# Nanobody substitutions against glycine cleavage system protein H

The target was glycine cleavage system protein H from Mycoplasmatota: MKKIIKYLIIEKMTDKDQYWLRMTPEMQDDIGTVGYIQFKNTDKTELKENDEIMALEASKAVLTLKMPLDAKVVEWNKAVITKPALVSSHKDEENWIMIISDINADVFSKLEDF

The starting binder was this nanobody, numbered sequentially along its chain: QVQLQESGGGLVQAGDSLRLSCAASGRTSSINVVGWFRQAPGKEREFVAGINLNDDLTHYADFVKGRFTISRDNVKNTVYLQMNSLKPEDTAVYYCAASLSEILPLGEEDYDYWGQGTQVTVSS

Predicted structure:
């Protein structure tokens, strides 16, 4: 099950109460190839809506991604630190930003389907 | 409609400072990004600096990093470009541009409104 909020996709993992966080394909196309990233708030295990999560510089644009909702961070995709272009990949197994959990079920159910 | 008016250009010596202003009027609440571009004679217009008005994210072209600072005054609907340590190669017409994009675009084609430009001339 995939939900969309702003420029991000939240995808529920099969048989787990965990979720992938990724950029939408439209956002990937709009910003171009990512050449630099920096994760933000990596010292926190719980992030709130609008907390900064990733700064990025891409060929067409610069932005700071923010947390789309309250959640616990399970894992950051450390591979993108050394290879930022992975977040621009069309391969879901490598383009993810983080794995999150402890999402409010009522908030999640009200998000727009992708 | 949004109107942009640059000011603060002029003739200065190498090493001097100038502050450019970009005053916005009209339906400014839809503007998310303000950028500065420049165009020297015979060259293409190039990105100089930009600011995202929603989160104050700034970005600078490599050729101005450390010398130029972009800032804003929300009360006056004005964005500034402080230019320090000016060099003759900074001589150009400087343009203020505004974008409806929620991210900070680096290409001029993604800016929706443009000022008329202000000349900056840096003599050696």
């Amino acid at each position: 099950m995939k939900k969309i909020i702003k420029y991000l996709i939240i995808e529920k993992m099969t048989d787990k109460d965990q979720y992938w966080l990724r950029m939408t394909p439209e956002m990937q196309d709009d910003i171009g190839t990512v050449g630099y990233i920096q994760f933000k708030n990596t010292d926190k295990t719980e992030l709130k809506e609008n907390d900064e999560i990733m700064a990025l510089e891409a060929s067409k644009a610069v932005l700071t991604l923010k947390m789309p909702l309250d959640a616990k961070v399970v894992e950051w995709n450390k591979a993108v630190i050394t290879k930022p272009a992975l977040v621009s990949s069309h391969k879901d197994e490598e383009n993810w930003i983080m794995i999150i959990s402890d999402i409010n079920a009522d908030v999640f159910s009200k998000l727009e389907d992708f | 409609q949004v109107q942009l008016q640059e000011s603060g250009g002029g003739l200065v010596q190498a090493g001097d400072s100038l502050r450019l202003s970009c005053a916005a009027s009209g339906r400014t609440s839809s503007i998310n990004v303000v950028g500065w571009f420049r165009q020297a004679p015979g060259k293409e217009r190039e990105f100089v600096a930009g600011i995202n008005l929603n989160d104050d994210l700034t970005h600078y072209a490599d050729f101005v990093k450390g010398r130029f600072t972009i800032s804003r005054d929300n009360v006056k609907n004005t964005v500034y470009l402080q230019m320090n340590s000016l060099k003759p190669e900074d001589t150009a017409v400087y343009y203020c541009a505004a974008s409806l994009s929620e991210i900070l675009p680096l290409g001029e084609e993604d800016y929706d409104y443009w000022g008329q430009g202000t000349q900056v001339t840096v003599s050696s």

All structures and binding effects described here were computed, not measured.

## CDR3 and CDR2 around target residues 57 to 62

In round 1, binding with P105M was predicted to improve. Pro105, in the binder's CDR3 loop, had only grazed the target's Lys60 and Ala61, whereas methionine settled against both, probably helped by its longer, flexible side chain. Nearby, binder Ile103 traded target Ala61 for Met27, and binder Leu104 lost its packing against target Val62. This variant became the template, the design on which further substitutions were made and against which they were judged.

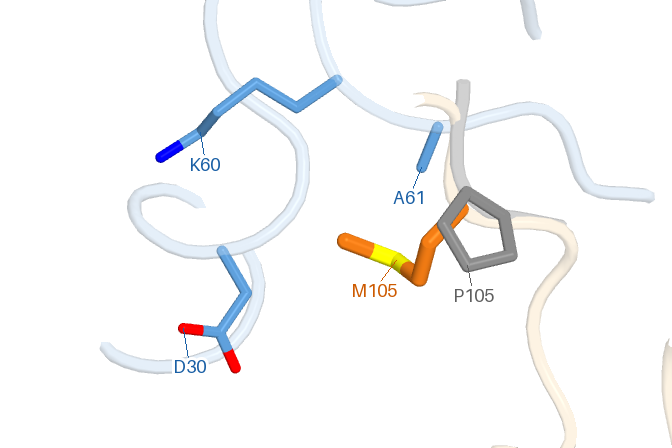
P105M, with the old side chain in gray, the new one in orange, and target Asp30, Lys60 and Ala61 in blue. In every panel, a dashed line is a polar contact in that particular model; the description keeps to bonds found in a majority of the models.

When round 2 introduced H59F into CDR2, predicted binding stayed about the same. Histidine had rested against target Val62, and phenylalanine kept that contact while also reaching target Glu57. One flat ring seemed able to replace another, but the template kept His59.

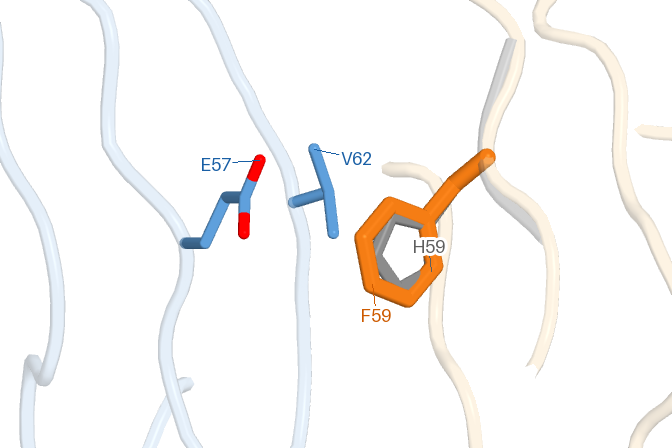
H59F beside target Glu57 and Val62.

In round 3, L106F left the binder's predicted hold as it was. Leu106 in CDR3 had lain against target Lys60, Ala61 and Val62, with a hydrogen bond between its backbone and that of Lys60. Phenylalanine preserved all this and added target Ser59, while binder Leu104 regained its packing against Val62. The extra contact brought no clear benefit, and the substitution was not kept.

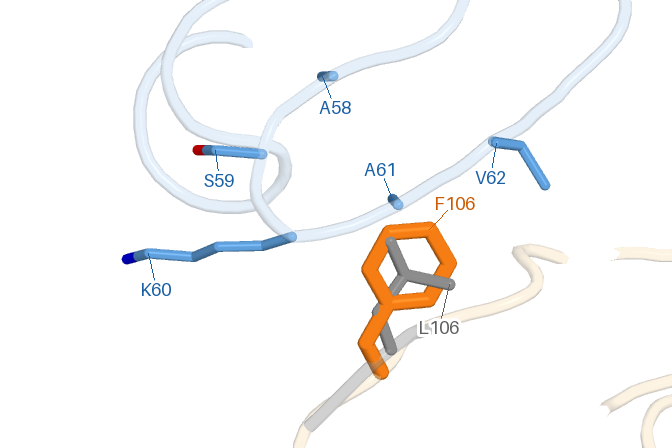
L106F with the target stretch from Ala58 to Val62.

Binding with L104V/L106V, in round 4, was predicted to worsen greatly. The two leucines had made backbone hydrogen bonds to target Val62 and Lys60, respectively, but the variant could not be placed reliably on the target. Valine is shorter and branches closer to the backbone, which may have spoiled the fit at either position. Both leucines stayed.

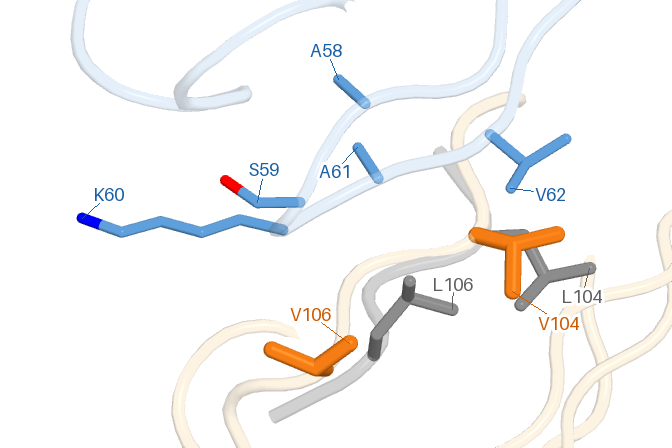
L104V/L106V with target residues Ala58 through Val62.

Once I103F/L104P was introduced in round 5, predicted binding weakened sharply. Binder Ile103 had touched Met27 in a target helix and Leu63 in a target strand, and the variant had no dependable bound arrangement. Proline lacks an amide hydrogen and restricts the backbone, so it could have disrupted the pairing with target Val62, although this round did not separate the substitutions. The pair was dropped.

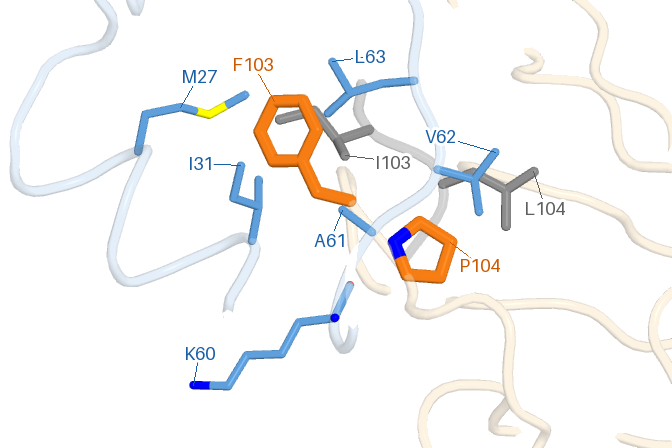
I103F/L104P with target Met27, Ile31 and Lys60 through Leu63.

## Side chains facing the target strand at Val62

In round 6, H59I left the predicted hold far looser than the template's. Histidine had contacted target Val62, and with isoleucine the binder's position became uncertain. Since phenylalanine had been tolerated, hydrophobicity alone seemed insufficient here, and a flat ring may fit where a branched side chain does not.

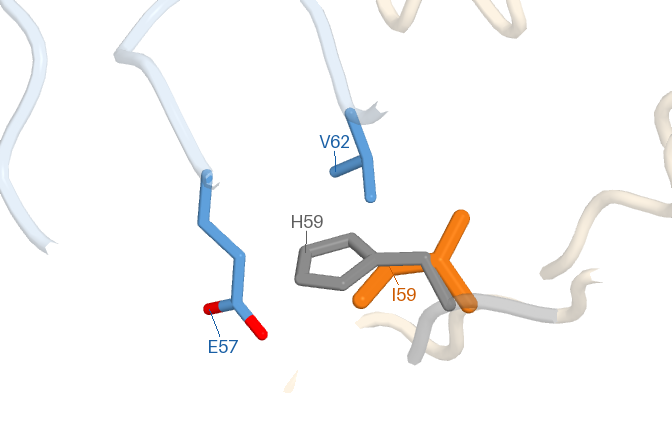
H59I near target Glu57 and Val62.

Binding with L57N/L104R was predicted to worsen severely in round 7. Leu57 in CDR2 had covered target Val62 and Leu63, and binder Leu104 had paired with the Val62 backbone. No trustworthy complex emerged. Polar asparagine and charged arginine are both plausibly poor partners for this nonpolar stretch, but neither could be singled out, and neither was kept.

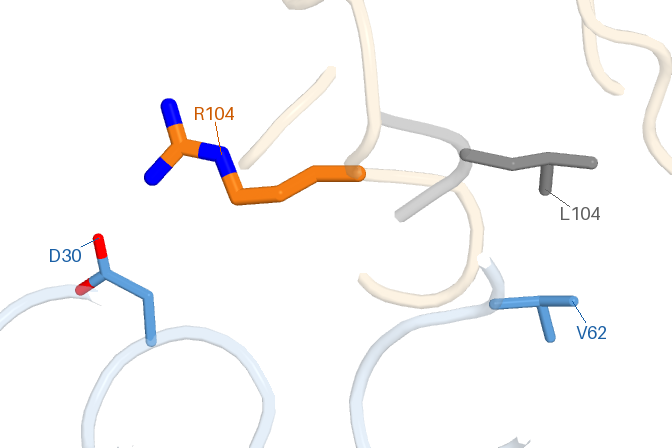
L104R near target Asp30 and Val62, with the variant laid onto the template's pose.

When L57F went into the binder in round 8, computed binding became much weaker. Phenylalanine still met target Val62 but lost the contact leucine had made with Leu63. Both side chains are hydrophobic, so shape was the likelier problem: a rigid ring may not settle against both neighbors as leucine did.

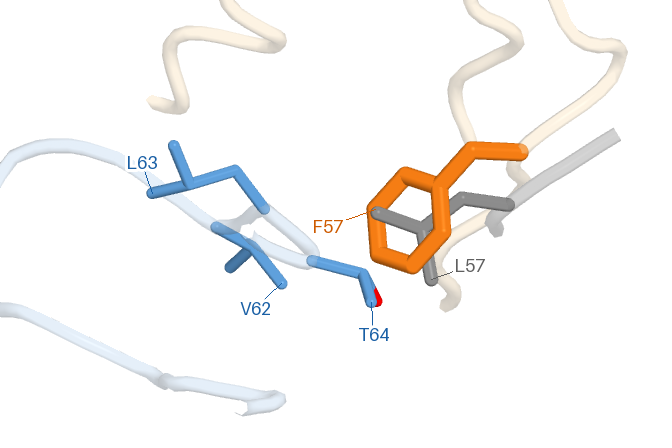
L57F beside target Val62, Leu63 and Thr64.

In round 9, L104G left the modelled hold far looser, with no reliable placement of the binder. The template's Leu104 engaged target Val62 through a backbone hydrogen bond, which glycine could in principle also make, so the contacts did not explain the loss. One possibility is that glycine made CDR3 too flexible to present that backbone.

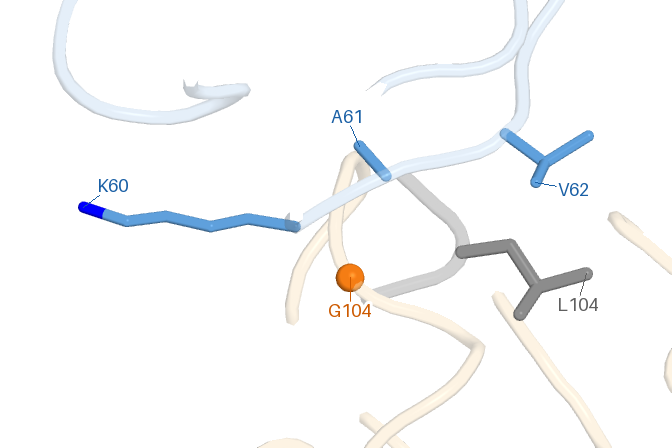
L104G with target Lys60, Ala61 and Val62.

## The target's helical patch and the neighboring strand

In round 10, binding with L57N/I103Y was predicted to worsen greatly. Tyrosine kept isoleucine's contacts with target Met27 and Leu63 and added Tyr7 and Ile31, while binder Glu102 also reached target Tyr7. Binder Asn57, however, gave up target Val62 and Leu63 and merely brushed Thr64. The broader CDR3 contact apparently could not offset the loss in CDR2, and the template stood.

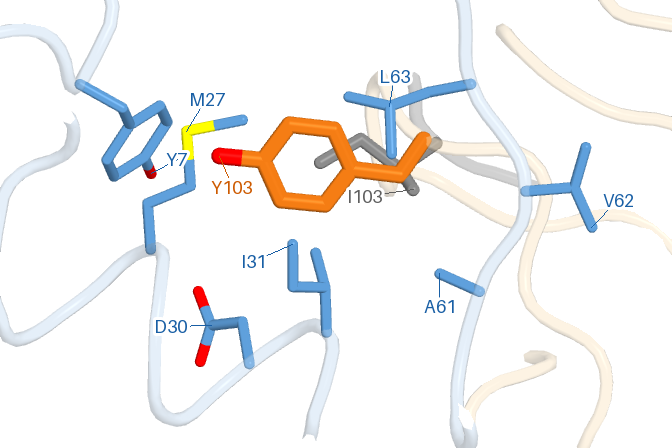
I103Y among target residues including Tyr7, Met27, Ile31 and Leu63.

With H59T/L106W introduced in round 11, predicted binding fell steeply. Binder Thr59 still touched target Val62. Tryptophan spread across target Ser59 through Val62, but a hydrogen bond to the Ser59 backbone replaced the backbone pairing with Lys60. The rest of CDR3 shifted its contacts too: Ile103 gained target Ile31, Leu104 leaned on target Val62, and Met105 exchanged target Lys60 for Asp30. Either the lost pairing or the missing ring at binder position 59 could have been responsible, and neither substitution was retained.

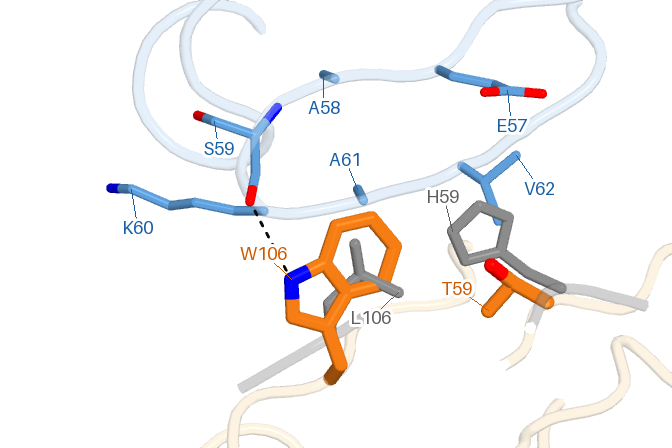
H59T/L106W with target residues Glu57 through Val62.

In round 12, L104A left the predicted grip much looser than the template's. Where leucine had hydrogen-bonded to the target's Val62 backbone, alanine gave no credible bound structure. Alanine is less flexible than glycine, so flexibility alone now seemed an incomplete explanation. Leucine's bulk may have supported the loop's shape or sheltered the hydrogen bond.

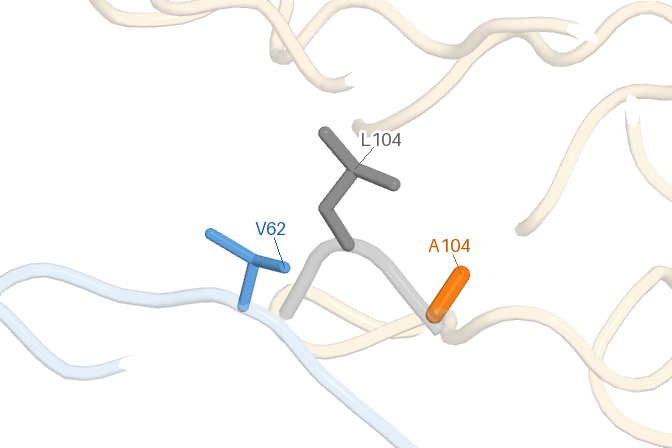
L104A beside target Val62, with the variant superimposed on the template's pose.

Binding with I103Y alone was predicted to hold steady in round 13. Tyrosine kept target Leu63 and exchanged Met27 for Ile31, apparently an even trade between nonpolar helix residues, and it was not adopted. Because it was harmless alone, the large loss in round 10 pointed to L57N.

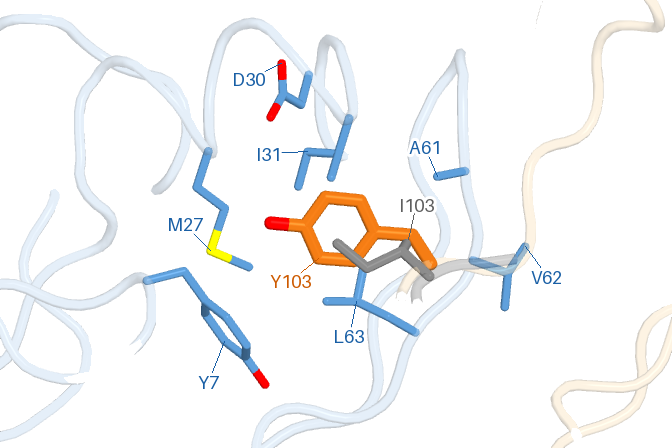
I103Y with nearby target residues, including Met27, Ile31 and Leu63.

## CDR2 and CDR3 around target Leu63

When L57V was introduced in round 14, predicted binding weakened. Leucine had sat against target Val62 and Leu63, but valine only skimmed Val62 and Thr64, and binder Leu106 lost target Ala61. Valine preserved the nonpolar chemistry but seemed too short to reach the strand fully.

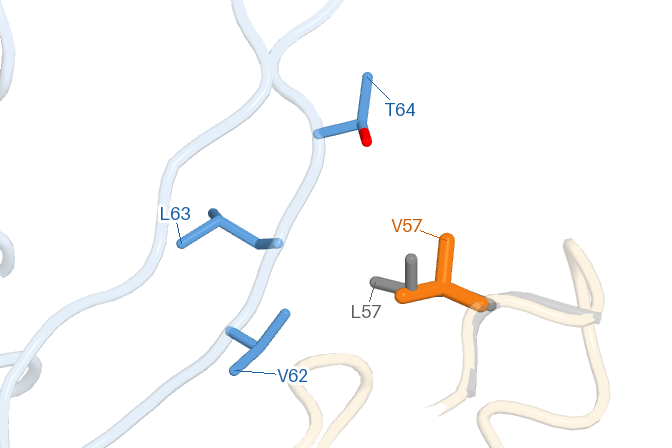
L57V facing target Val62, Leu63 and Thr64.

In round 15, L57K/L104Y left the computed hold far looser, and the binder could not be positioned with any certainty. Lysine put a charge where leucine had met target Val62 and Leu63, while tyrosine put a large ring on the residue that had paired with the Val62 backbone. Both positions had already been sensitive to single substitutions, so either could have contributed.

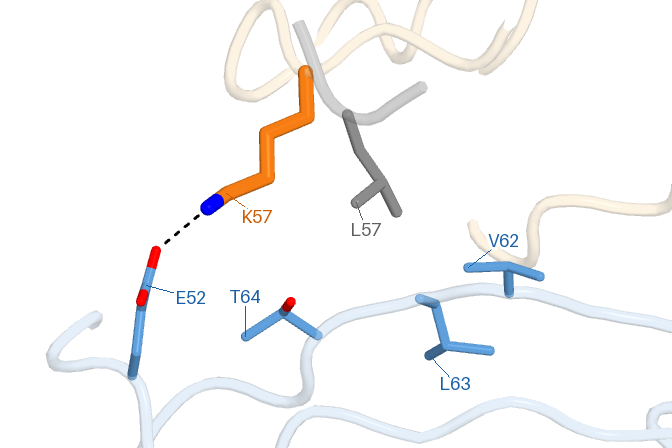
L57K with target Glu52, Val62, Leu63 and Thr64.

Binding with L57R, in round 16, was predicted to worsen drastically. Arginine left target Val62 and Leu63 and formed a salt bridge with target Glu52, close to the like charge of target Lys40. Binder Leu106 also lost Val62. The salt bridge probably could not repay the lost nonpolar contact and the nearby repulsion, and Leu57 stayed.

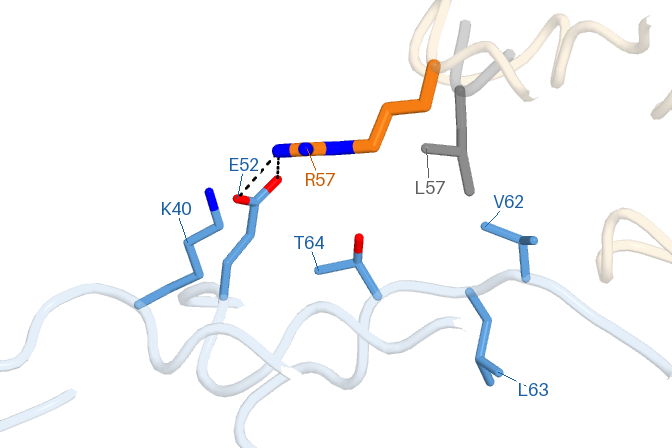
L57R with target Lys40, Glu52 and Val62 through Thr64.

When H59F/I103F was introduced in round 17, predicted binding improved. Binder Phe59 again added target Glu57 to the Val62 contact. Binder Phe103 kept target Leu63, released Met27 and gained Tyr7 and Ile31, while binder Leu104 closed against target Val62 again. Since H59F alone had changed little, I103F appeared to make the difference, perhaps by fitting a nonpolar ring into a largely hydrophobic patch. It was never tried alone, so it may have needed Phe59. Both substitutions were carried forward.

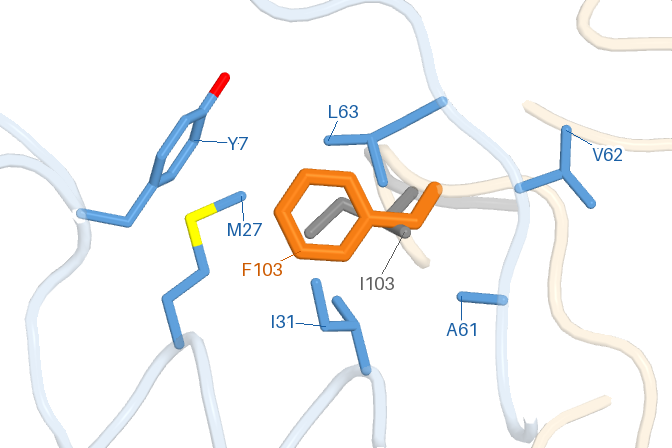
I103F among target Tyr7, Met27, Ile31 and Ala61 through Leu63.

## The interface as a whole

The best design carried H59F/I103F/P105M and was predicted to bind far better than the starting nanobody, with a confidently modelled interface.

Its sequence was: QVQLQESGGGLVQAGDSLRLSCAASGRTSSINVVGWFRQAPGKEREFVAGINLNDDLTFYADFVKGRFTISRDNVKNTVYLQMNSLKPEDTAVYYCAASLSEFLMLGEEDYDYWGQGTQVTVSS

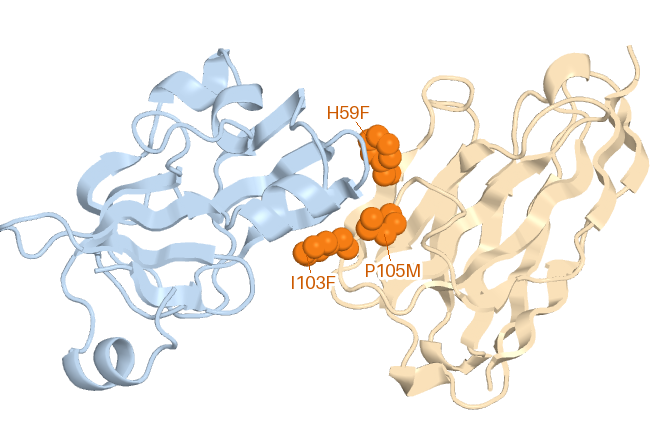
The final complex, with the target in pale blue, the binder in pale orange and the side chains changed by H59F/I103F/P105M as orange spheres.

The predictions favored a binder that paired its CDR3 backbone with the target's Lys60 and Val62 and surrounded those bonds with well-fitted nonpolar side chains. Leucine was preferred at binder position 57, against target Val62 and Leu63, and at binder position 104, where every variant with a replacement lost a reliable placement. Binder position 106 accepted leucine or phenylalanine, both of which kept the bond to Lys60. Methionine was favored over proline at 105, and a flat ring suited 59. Phenylalanine at 103, alongside Phe59, suited the target patch formed by Tyr7, Ile31 and Leu63.

The predictions argued against shortening binder Leu57 or making it aromatic, polar or charged, against shrinking Leu104, and against isoleucine at 59. They gave no reason to pursue extra contacts or a salt bridge at the expense of the backbone pairing or the nonpolar fit around target Val62.